User: Which surface of the bacterial septation protein SpoVG does this nanobody cover?

Target sequence: MKVVRMNHLKSNSGGKTAAFFDIQTDDGIIIKGFRIVNGSNGLFISAPDEKGKDGKYYETVTLPKEMKNDLEKLALEEYNKTKG

Starting nanobody: DVQLVESGGGLVQPGGSLRLSCAASGFTFSKNVMGWFRQAPGKEREFIGAISTKGLIKYYAISERGRFTISRDNSKNTLYLQMNSLRPEDTAVYYCAAAAEGQAVGGDEADFAYWGQGTLVTVSS

The two are predicted to dock like this:
């Protein structure tokens, strides 16, 4: 699993989102719209979601928890390398 | 001799459920990312979702989330689509598709090399 694109947001963009990033899985699925978020306890990732017809938000991606944890480490490393 | 054969389509009342199957042969099923598409009458073919080779990662298109679930059984070379809370706008021919091994898949038709002939789902109005 790898980060294939990262778009950094400026600090004055008004939200908690620090960056958007896209991933490619080892077997080739491209998933767009992950976010790096400024939380009260530091940076974390948020999976893509969408608003359904009922007004509720649904995640577009199912990942195992261990894989999501590994992705978080990778994405934050990439964020820090490309910061600026 | 790659073959993908969809089944399980038919007529169903609004609010009903169907489970579609796609039987695969002629390739090593467990090495291919699989996807589902549908085409309603007079519309372009639309991506429903994709599932990783081991079935652990599932990616769904923007619309109709929460009602459809993709799964696979690699021991049976079979891909599934569970459809719940069906509506008349879900009426379409449903297609099973396989990406070539190693092909990047973002949800475009061009990402998929092999296609089934489709199974018709009709949700009565």

Reply: It covers a patch of beta strands and neighbouring loops, plus a little of a helix. Its CDR2 and the adjoining framework pair backbone to backbone with target T60 and T62, while CDR3 pairs with target G28 and I30. The patch also includes the target's acidic D27 and nonpolar I29, I31, L63 and M67. Numbering is sequential along each chain, with no antibody scheme.

All structures here are predicted, and every verdict on binding is computed from them rather than measured. Each variant is compared with the template, meaning the best design so far.

User: What does T53V do in CDR2?

Reply: The modelled interaction gets weaker. Binder T53 rests against target D27 and hydrogen-bonds to it through both backbone and side chain. Valine has nearly the same shape but no hydroxyl. The variant has no reliable pose, so the lost hydrogen bond is only a likely cause.

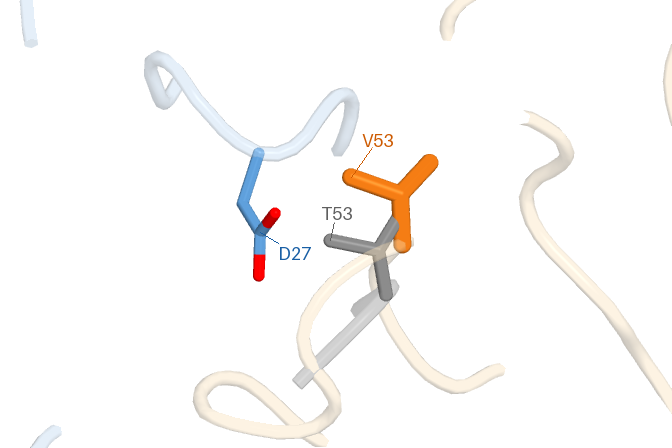
T53V beside target D27, with the old side chain gray, the new one orange and target residues blue. Only one of the repeated predictions is pictured each time, with dashes for its possible hydrogen bonds; the text goes by what most predictions agree on, which may be fewer bonds.

User: And a polar residue there, T53Q?

Reply: This variant ranks lower. Glutamine can donate hydrogen bonds, but it may be too long to reproduce threonine's close fit with target D27. Its own contacts are uncertain.

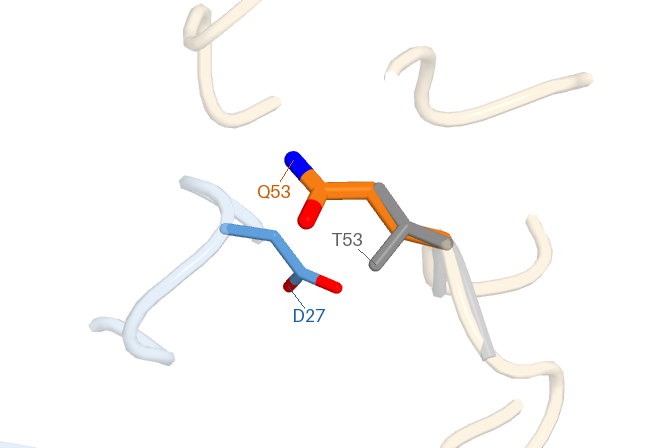
T53Q near target D27, with the variant laid onto the template's pose.

User: How does Q103L in CDR3 fare?

Reply: It is expected to hurt. Binder Q103 only grazes target D27 and G28, and the leucine variant cannot be placed with confidence. The contacts do not explain the drop.

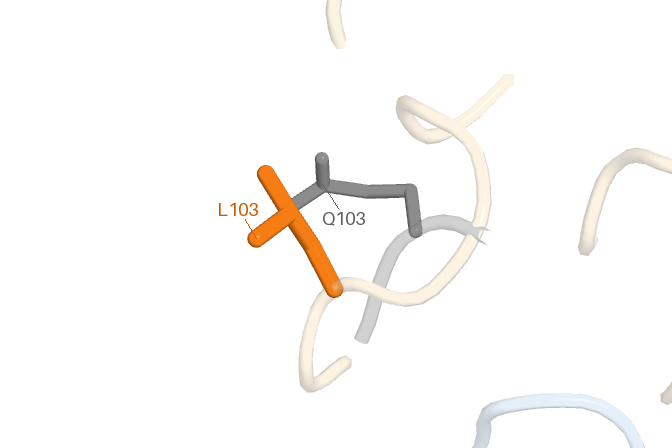
Q103L, with no target residue close enough to be drawn.

User: What about I57P in CDR2?

Reply: The nanobody is less likely to bind, by the model. Binder I57 nestles against target T25, L63 and M67, and no dependable pose emerges with proline. Proline offers less nonpolar reach and restricts the backbone, which could also disturb the neighbouring pairing with target T62.

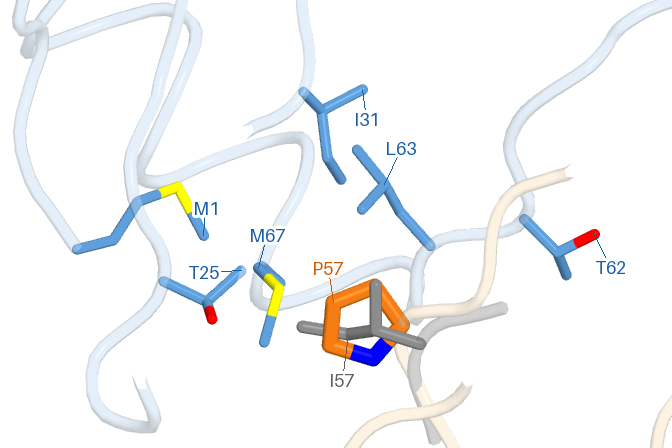
I57P among target M1, T25, I31, T62, L63 and M67.

User: What happens with V33Y in CDR1?

Reply: It ranks far lower. The compact binder V33 sits against target D27 and I29. The tyrosine variant has no trustworthy placement, but its ring plausibly needs more room than this spot offers.

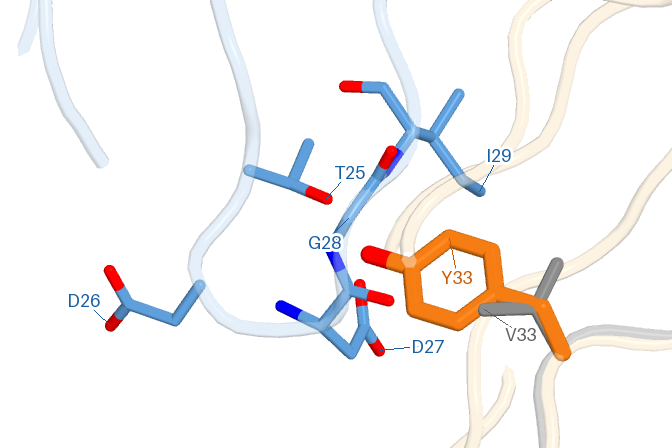
V33Y laid onto the template's pose, with target T25, D26, D27, G28 and I29.

User: And K58I in CDR2?

Reply: The modelled interaction gets stronger, and this variant becomes the template. Binder K58 meets target T62 through a backbone hydrogen bond. Isoleucine keeps that bond and also packs against T62, while binder Y59 gains contact with target T60. Beta-branched residues, which fork close to the backbone, suit extended strands, so isoleucine may steady the pairing as well as add packing.

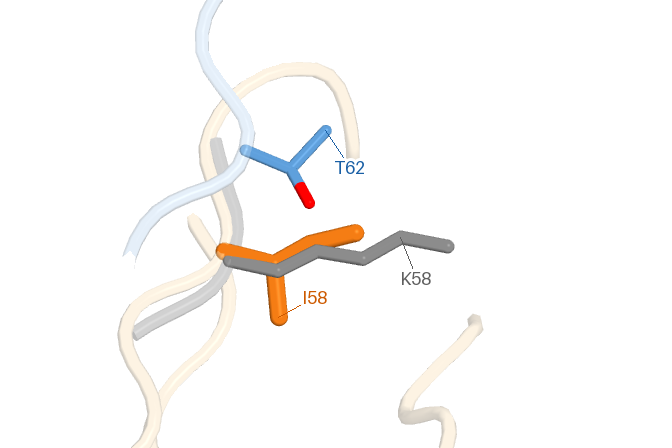
K58I beside target T62.

User: What does its isomer do, I58L?

Reply: That is expected to be a weaker binder. Leucine retains both the backbone bond and the packing with target T62, so the contacts offer no explanation. Isoleucine's shape or greater preference for strands may be the difference.

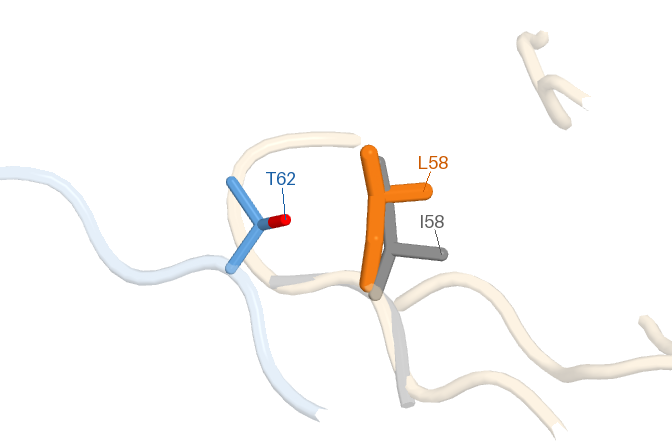
I58L beside target T62.

User: How about a positive charge in CDR2, T53K?

Reply: By the model, this variant is far less likely to bind. Lysine might seem a natural partner for target D27, yet no convincing pose replaces the one with threonine's hydrogen bonds. Together with valine and glutamine, this suggests that the site needs a hydrogen-bonding group on a short side chain.

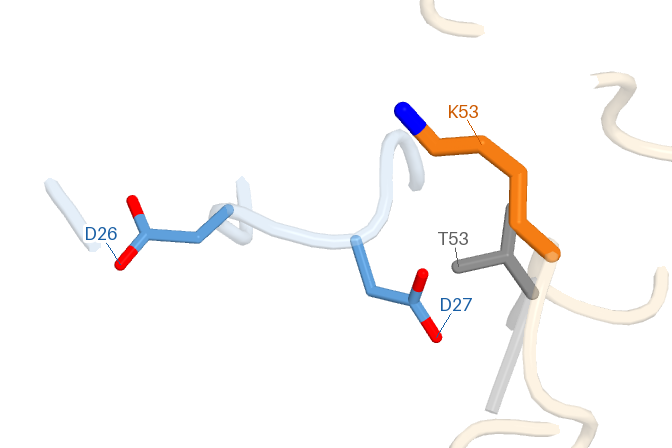
The binder's T53K edit near target D26 and D27.

User: What comes of I51N in CDR2?

Reply: It ranks lower. Both residues only brush target I29, and although binder Y59 picks up contact with I29 relative to the template, that does not account for a loss. A polar residue may unsettle the nanobody's own packing beneath CDR2.

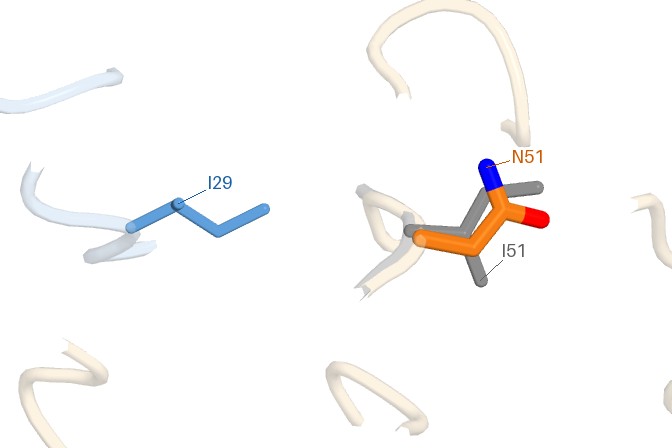
I51N near target I29.

User: What about G106E in CDR3?

Reply: This edit is expected to help, and it joins K58I in the template. Binder G106 hardly reaches target I30. Glutamate lies against I30 and forms a salt bridge with target K32. Its methylene groups suit the nonpolar neighbour and its carboxylate suits the lysine, which probably explains the gain.

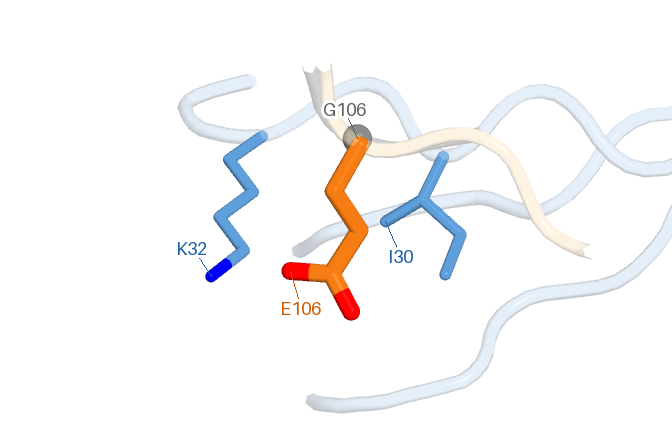
G106E with target I30 and K32.

User: And S52W in CDR2?

Reply: The modelled interaction gets much weaker. Binder S52 makes only glancing contact with target D27 and I29, and the tryptophan variant finds no reliable pose. Light contact need not mean spare room: a bulky ring here may push the loop away from the target.

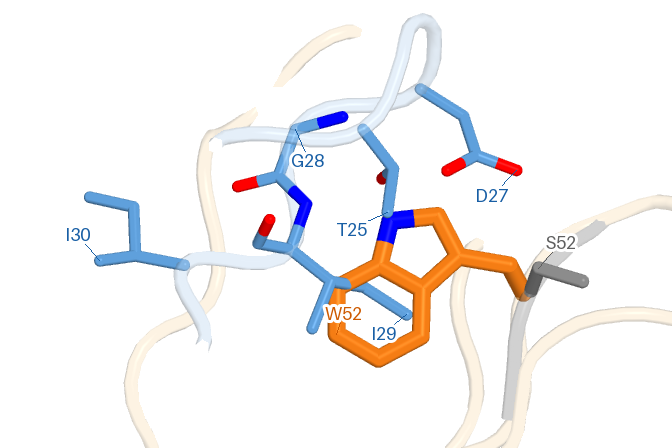
S52W laid onto the template's pose, with target T25, D27, G28, I29 and I30.

User: How does I51V compare?

Reply: It ranks about the same, so the template keeps isoleucine. Valine skims target I29 just as isoleucine does. Set beside the asparagine result, this suggests that nonpolar character matters more at binder position 51 than exact size.

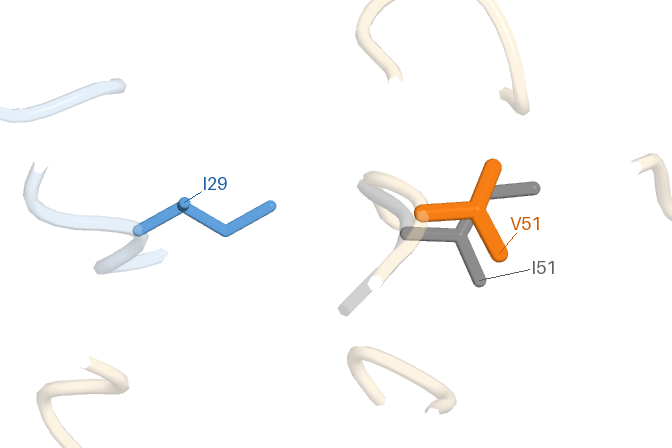
I51V near target I29.

User: What does E106W do in CDR3?

Reply: The result is expected to be a weaker binder. Tryptophan lies against both target I30 and K32 but cannot make glutamate's salt bridge. The charge pair appears to be worth more here than a large nonpolar surface.

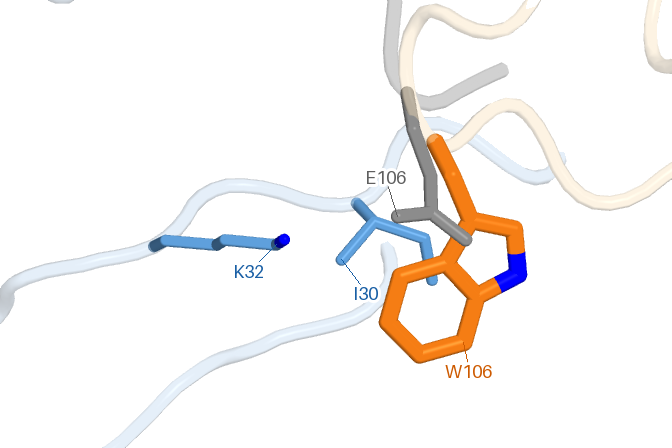
E106W with target I30 and K32.

User: And V33R in CDR1?

Reply: It is expected to hurt badly. Valine's fit against target D27 and I29 gives way to an uncertain pose, even though arginine could in principle pair with D27. Tyrosine and arginine differ in chemistry but are both large, which points to limited space.

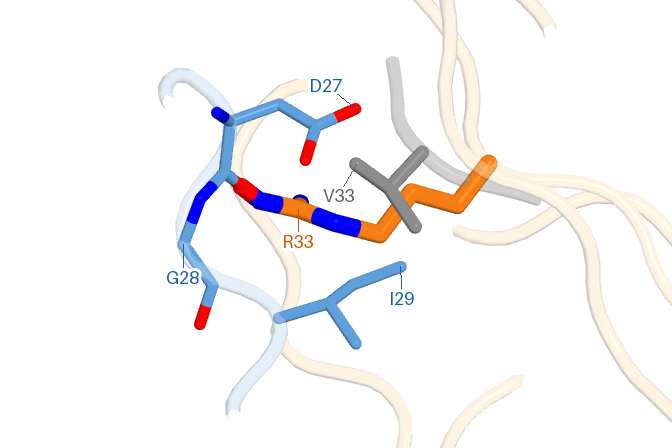
V33R near target D27, G28 and I29.

User: What happens with Y59L in CDR2?

Reply: The variant is more likely to bind, by the model, and becomes the template. Before the edit, binder Y59 rests on target I31 and T60, whereas leucine settles against target I29. The smaller aliphatic side chain may fit this nonpolar spot better, though the shift in contacts does not establish why.

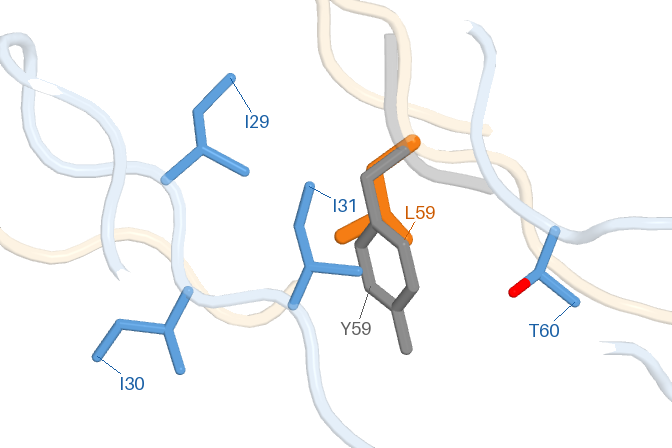
Y59L with target I29, I30, I31 and T60.

User: How about A104N in CDR3?

Reply: The modelled interaction is essentially unchanged, and alanine stays. In the template, binder A104 only lightly touches target Q24, G28 and I30. Asparagine hydrogen-bonds to Q24 and packs against I30, but binder R65 loses its hydrogen bond to the backbone of target E59. The gains and the loss may cancel.

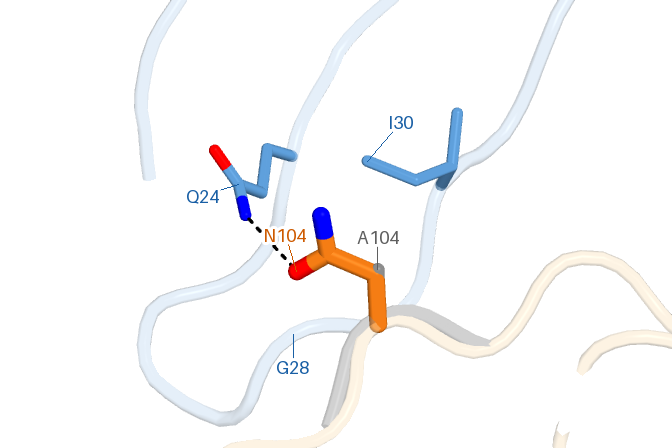
A104N with target Q24, G28 and I30.

User: Which design is best overall?

Reply: The one carrying K58I+Y59L+G106E. It ranks far higher than the starting nanobody, and its interface is predicted with moderate confidence.

Final sequence: DVQLVESGGGLVQPGGSLRLSCAASGFTFSKNVMGWFRQAPGKEREFIGAISTKGLIILYAISERGRFTISRDNSKNTLYLQMNSLRPEDTAVYYCAAAAEGQAVEGDEADFAYWGQGTLVTVSS

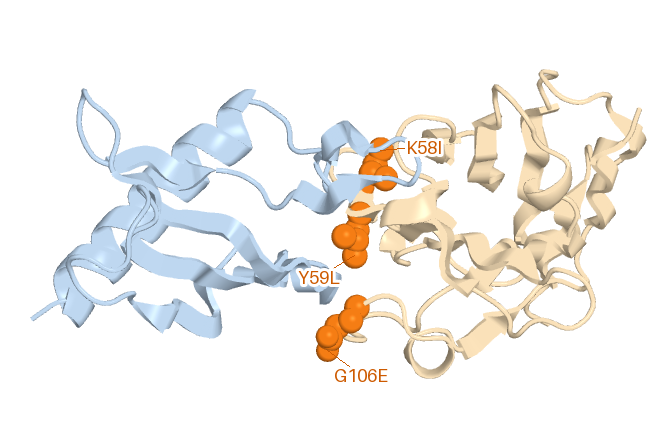
The whole final complex, with the target pale blue, the binder pale orange and side chains that differ from the start as orange spheres.

User: So what does this target want from a binder?

Reply: The predictions favor two stretches of backbone pairing: binder I58 and Y60 with target T62 and T60, and binder V105 with target G28 and I30. Along CDR2 they favor aliphatic side chains, with L56 against target P64 and M67, I57 against target T25, L63 and M67, a beta-branched isoleucine at 58, and leucine at 59 against target I29. The framework adds contacts untested by edits, from binder I62 to target E50 and from binder R65 to target Y58 and E59.

The favored polar partners are a short, hydroxyl-bearing threonine at binder position 53 for target D27, and glutamate at 106 for target K32. Binder positions 33 and 52 do best staying small, 51 nonpolar and 103 as glutamine. The predictions argue against proline at 57, against trading the salt bridge at 106 for bulk, and above all against large side chains near target D27 and I29, even those whose charge looks complementary.